A methionine in a short loop between helices, greasy but sitting right beside an aspartate, was the most distinctive residue of this site. The target was the antitoxin component of a Bacillota toxin-antitoxin system, possibly just one domain of it, and the binder was a 119-residue nanobody. All structures were modeled, and the effects on binding are estimates that were never tested experimentally.

Target sequence: MSFPNRDAQILAHILEYCNRVEKTLSRFGRNFDIFLEDQDYMDSVSMNLLQIGELAGKFSDAYVQETKPQMDWRAIKNMRNMFAHDYGSMDKDRIWQTATEDIPALKAYCERALTEDF

Starting nanobody: QVQLVESGGGLVQAGGSLRLSCAASGYTSSLYAIGWYRQAPGKERELVAGIDLRGDSTYYADSVKGRFTISRDNAKNTVYLQMNSLKPEDTAVYYCAAKTNRFRAYSYWGQGTQVTVSS

Numbering runs sequentially along each chain, with no antibody scheme. At the start, the binder's CDR3 lay against that methionine, M71, made backbone hydrogen bonds with the target's Q70 and D72, and reached its helical residues I76, M79 and L106. CDR1 and CDR2 met the target's R94 and E101.

The first candidate was Y59->D in CDR2, where the tyrosine only grazed the target's R74. The variant was predicted to be better able to bind the target. The aspartate formed a salt bridge with R74, which likely turned a marginal contact into a useful one. D59 was carried forward.

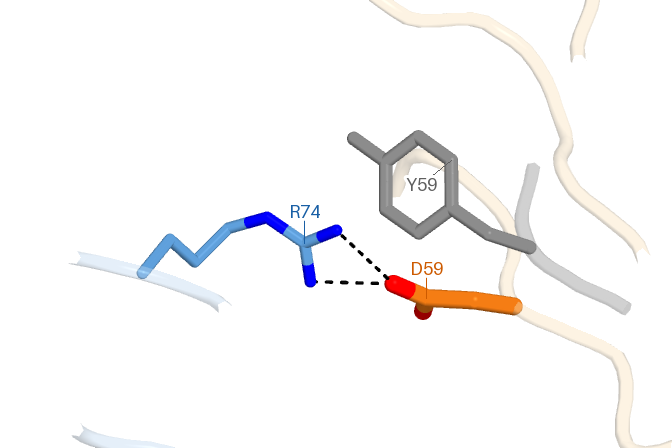
Y59->D beside the target's R74, with the old side chain gray, the new one orange and target residues blue, as in all the close-ups. Only one of the repeated predictions is pictured each time, with dashes for its possible hydrogen bonds; the text follows the consensus of the predictions, so the two can differ.

Next came F103->L in CDR3. The phenylalanine rested against the target's A75, I76, M79, T98, D102 and L106, and its backbone hydrogen-bonded to that of D72. In the model, the variant bound much worse than the best design so far. Leucine kept the backbone bond but lost A75, M79 and T98, so in this setting the smaller side chain probably filled the largely hydrophobic patch less well.

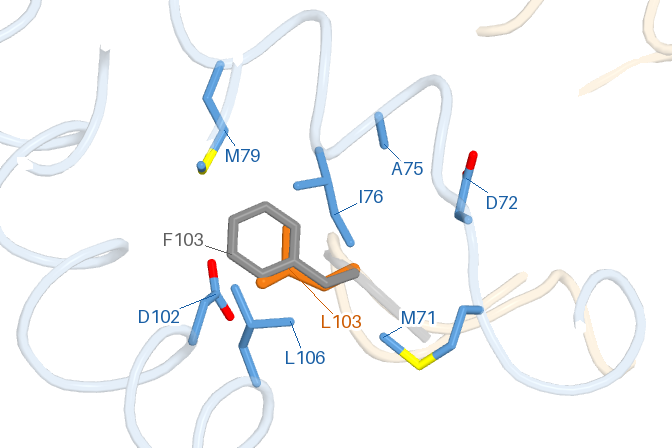
F103->L among the target's A75, I76, M79, D102 and L106.

The third candidate combined D52->W + R54->H + A105->W. In CDR2, D52 had a salt bridge with the target's R94, and R54 had one with E101 as well as a hydrogen bond to Q97. The binder's A105, in CDR3, lay against the target's Q70, backbone bonded to backbone. Set against the best design so far, this was a far weaker predicted binder. No reliable bound arrangement emerged. Lost charge pairs or added bulk could have been responsible, and the changes could not be judged separately.

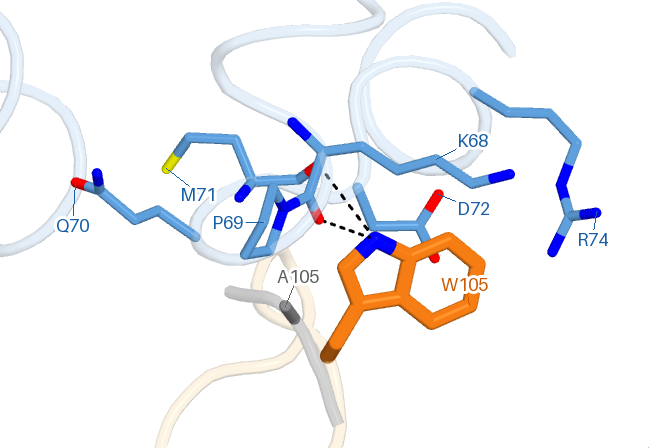
A105->W near the target's P69, Q70, M71 and D72.

R54->G then changed only the arginine that engaged the target's Q97 and E101. Computed binding was far worse than that of the best design so far. Glycine merely brushed the target's R94, and a new hydrogen bond from framework E44 to the target's Q65 did not compensate. The likely cost was losing a long side chain that could reach polar partners on the helix.

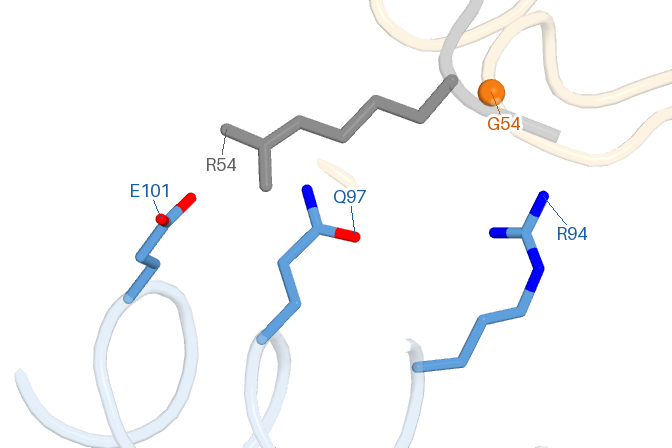
R54->G with the target's R94, Q97 and E101.

F103->N put an amide in place of the ring that sat against the target's I76, M79 and L106. The variant was expected to bind much less avidly than the best design so far. Its placement on the target was uncertain, but a small polar group is plausibly a poor match for these greasy neighbors, which offer it little hydrogen bonding.

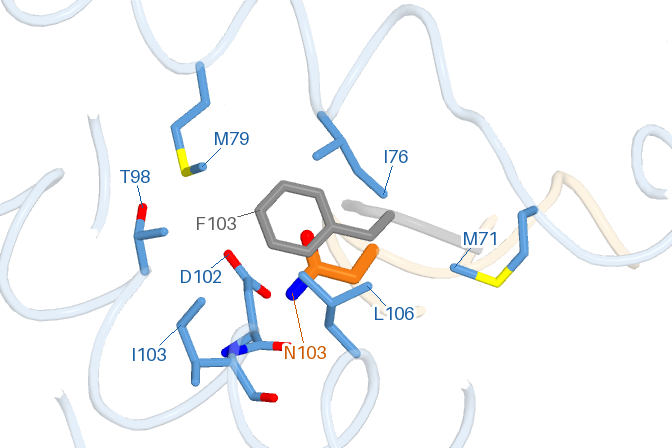
F103->N, laid onto the earlier design's pose, with the target's I76, M79, T98 and L106.

A105->D changed the binder's alanine that lay along the target's Q70. This was predicted to leave the nanobody far less able to bind. With no dependable model of the complex, I can only suggest that a carboxylate was unwelcome so close to paired backbones and to the target's acidic D72.

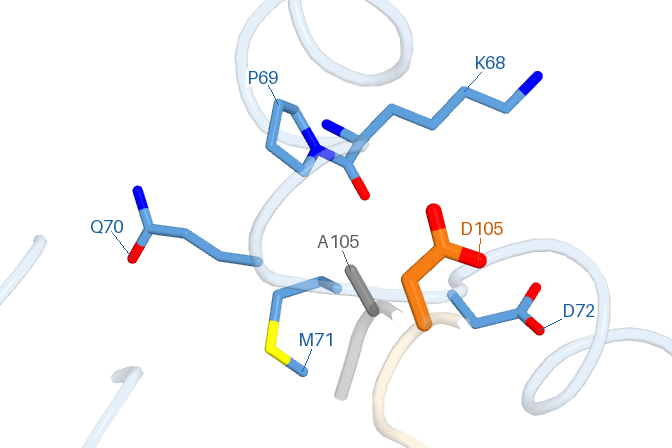
A105->D beside the target's Q70, M71 and D72.

R54->E reversed the charge of the residue paired with the target's E101 and Q97. The variant probably bound worse, going by the model. Glutamate made only glancing contact with the target's R94 and Q97, while the binder's R102 picked up the target's M82. Since glycine had done even worse, the loss of arginine's interactions seemed a better explanation than charge repulsion alone.

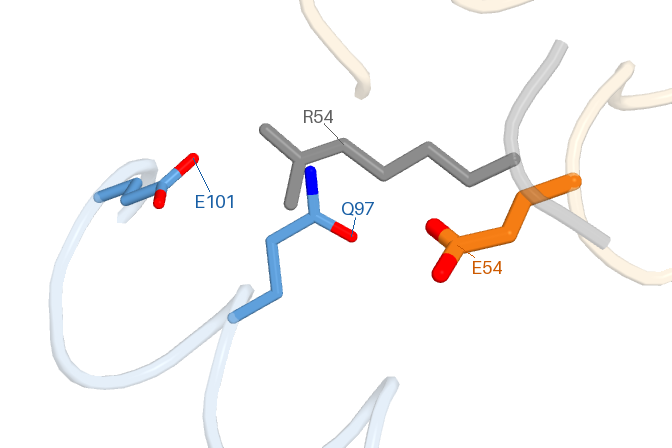
R54->E near the target's Q97 and E101.

The following candidate made K99->N + R104->E + A105->Y, all in CDR3. K99 had a salt bridge with the target's D72, R104 leaned on M71, and the binder's A105 paired with Q70. The result was a much weaker predicted binder than the best design so far. It found no convincing position on the target. The set removed a charge pair, put an acid by the methionine and added bulk at the backbone pairing, and any of these could have mattered.

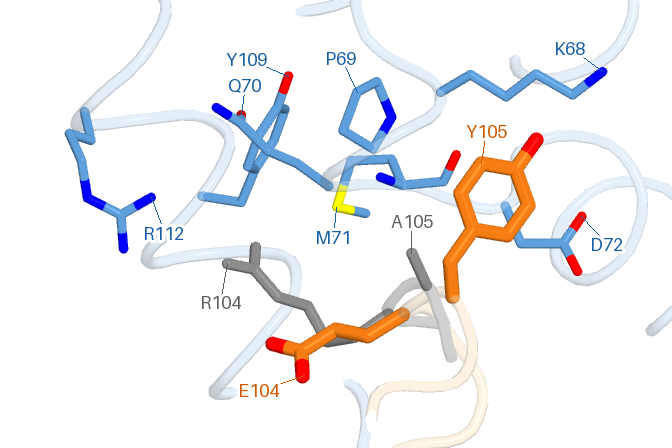
A105->Y + R104->E near the target's Q70, M71, D72 and Y109.

R104->W replaced the arginine resting on the target's M71. Modeled binding was worse than that of the best design so far. Tryptophan touched both M71 and the target's A105, and the binder's F103 gained the target's I103. Those extra contacts did not explain the decline, though the large, rigid ring may have fitted awkwardly.

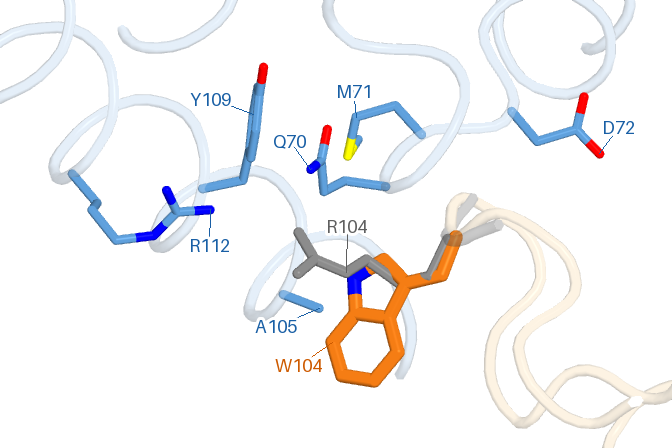
R104->W with the target's M71, A105 and Y109.

R104->L was tried on the same arginine, again with the target's M71 as its partner. The variant was expected to bind more avidly than the best design so far. Leucine sat against the target's M71 and A105, as tryptophan had, which suggested that a moderately sized aliphatic group suited this nonpolar spot. Elsewhere, the binder's R54 gained a salt bridge and N101 gained hydrogen bonds, all with the target's D102, while Y32 lost its hydrogen bond to the target's R94. L104 was kept alongside D59.

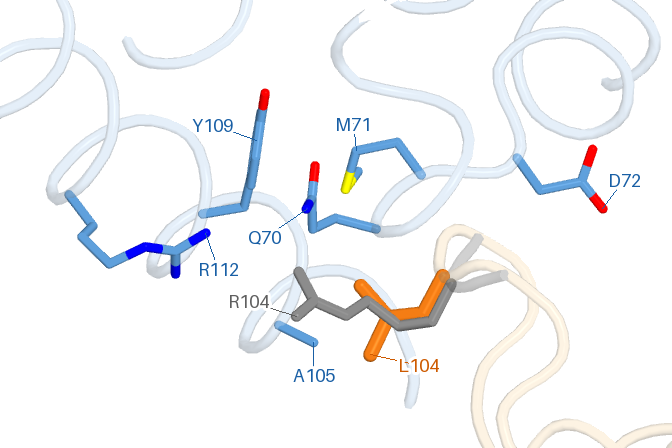
R104->L with the target's M71, A105 and Y109.

Then came S57->D + D59->E + L104->R. In CDR2, S57 only skimmed the target's R94 and D59 paired with R74, while L104 covered the target's M71 and A105. The combination was predicted to leave the binder less able to bind. D57 made a salt bridge with R94 and E59 kept the one with R74. R104 hydrogen-bonded to the target's Q70 backbone but lost the target's A105, and the contacts of R54 and N101 with the target's D102 were partly or wholly lost. Giving up leucine was a reasonable suspect given the previous candidate, but this comparison did not isolate it.

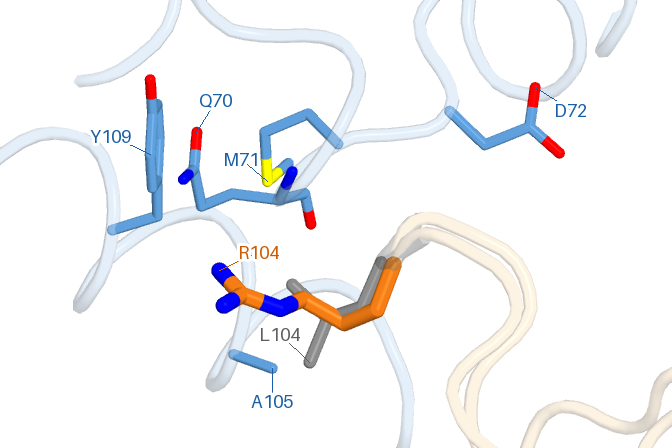
L104->R beside the target's Q70, M71 and A105.

L104->S put a small polar residue where leucine met the target's M71 and A105. By the computed estimate, it bound worse. Serine hardly reached the target's Q70, M71 and D72, and the binder's R54 and N101 lost their bonds to the target's D102. It was probably too short to cover the methionine.

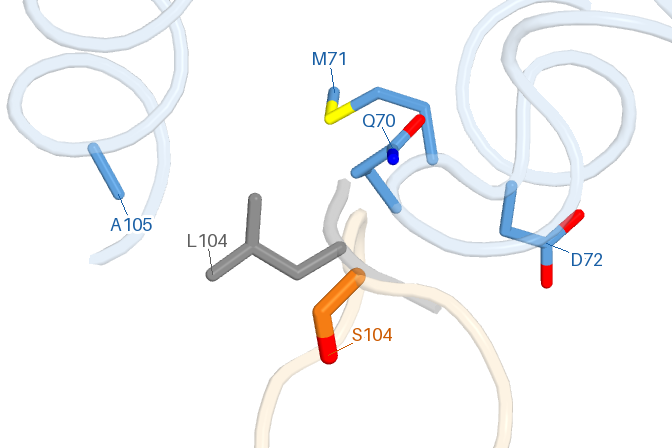
L104->S near the target's Q70, M71, D72 and A105.

L104->A trimmed that same leucine, which spanned the target's M71 and A105, to a methyl group. Set against the best design so far, it was a far weaker predicted binder. Alanine also made only faint contact with the loop, and R54 again lost its salt bridge with the target's D102. Being nonpolar was apparently not enough without reach, although the contacts did not show why alanine fared worse than serine.

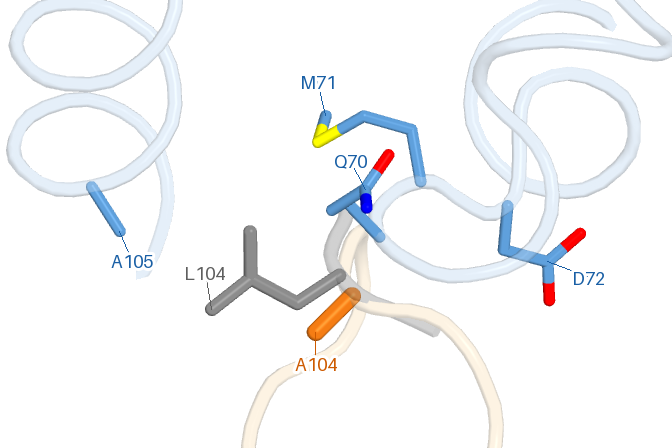
L104->A near the target's Q70, M71, D72 and A105.

A105->M lengthened the binder's alanine, which by then touched the target's Q70 and M71. Predicted binding was worse than that of the best design so far. Methionine preserved the backbone bond to Q70 and added the target's P69 and D72, so the contacts gave no clear cause. Every larger residue tried here had been in a poorer candidate, which hinted at limited room.

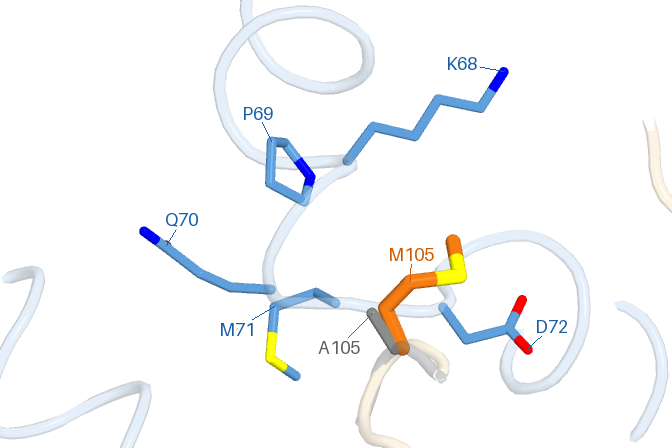
A105->M against the target's P69, Q70, M71 and D72.

F103->R replaced the ring then surrounded by the target's I76, M79, T98, D102, I103 and L106. The variant was expected to bind far less avidly than the best design so far. It yielded no trustworthy complex. As with asparagine, the likely trouble was a polar group among hydrophobic side chains, even with the acidic D102 nearby.

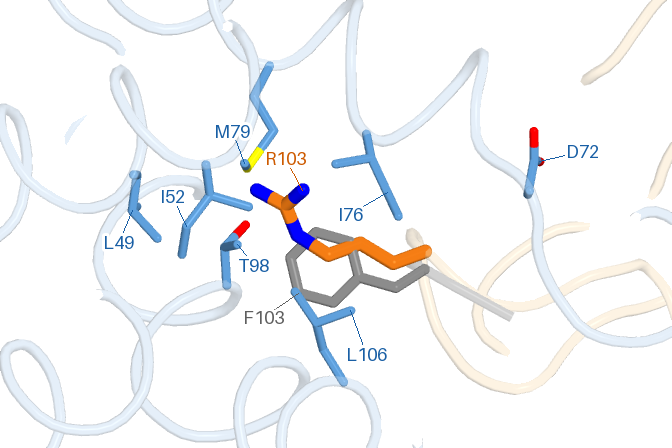
F103->R, laid onto the earlier design's pose, with the target's I76, M79, T98 and L106.

Another candidate combined Y32->K + S57->D + F103->L. Y32, in CDR1, scarcely touched the target's D102, S57 was just within reach of R94, and F103 occupied the patch around I76, M79 and L106. These changes were predicted to leave the binder far better able to bind, and all were kept. K32 formed salt bridges with the target's E101 and D102, and D57 formed one with R94. The binder's R54 left E101 and D102 for the target's D93, and its E44 gained a hydrogen bond to the target's Q65. L103 held all the ring's contacts except T98, this time including M79.

Better charge matching may have driven the gain, but no single change could be credited. F103->L had done badly alone in an earlier background, and S57->D had been part of a poorer set, so their value may have depended on the residues around them.

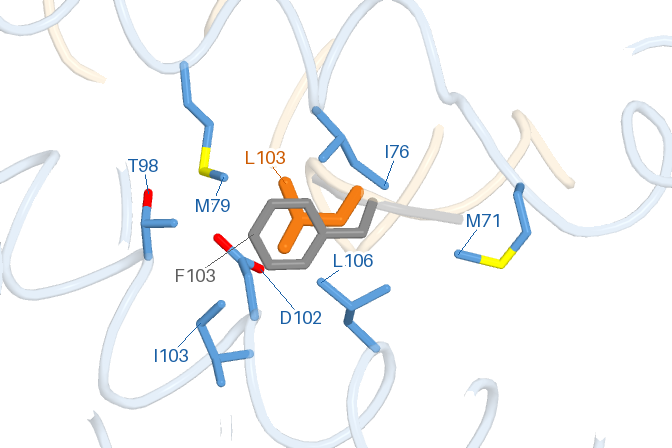
F103->L among the target's I76, M79, D102, I103 and L106.

That candidate was the overall best, carrying Y32->K + S57->D + Y59->D + F103->L + R104->L. It was predicted to bind far better than the starting nanobody, and its interface was modeled with confidence.

Final nanobody: QVQLVESGGGLVQAGGSLRLSCAASGYTSSLKAIGWYRQAPGKERELVAGIDLRGDDTDYADSVKGRFTISRDNAKNTVYLQMNSLKPEDTAVYYCAAKTNRLLAYSYWGQGTQVTVSS

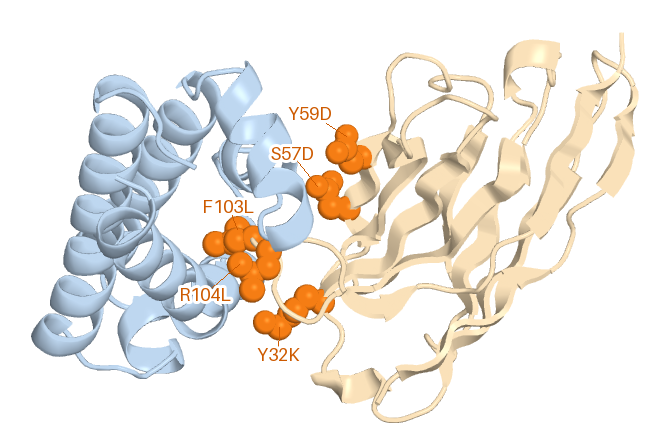
The whole final complex, with the target pale blue, the binder pale orange and the side chains that differ from the start as orange spheres.

For this target, the predictions favor a hydrophobic CDR3 core whose backbone pairs with the target's Q70 and D72. Binder position 103 needs a sizable nonpolar side chain against the target's I76, M79 and L106: phenylalanine, or leucine in the final combination. Position 104 does best with leucine over the target's M71 and A105, and position 105 with alanine.

Around that core, the models favor complementary charges. Aspartate at binder position 59, facing the target's R74, and arginine at 54, reaching Q97 and a nearby acid, have support from single changes. Lysine at 32 for the target's E101 and D102, aspartate at 57 for R94 and lysine at 99 for D72 fit the pattern but were never tested alone. The predictions argue against polar side chains at 103, very small or very bulky ones at 104, larger or acidic ones at 105, and giving up the arginine at 54.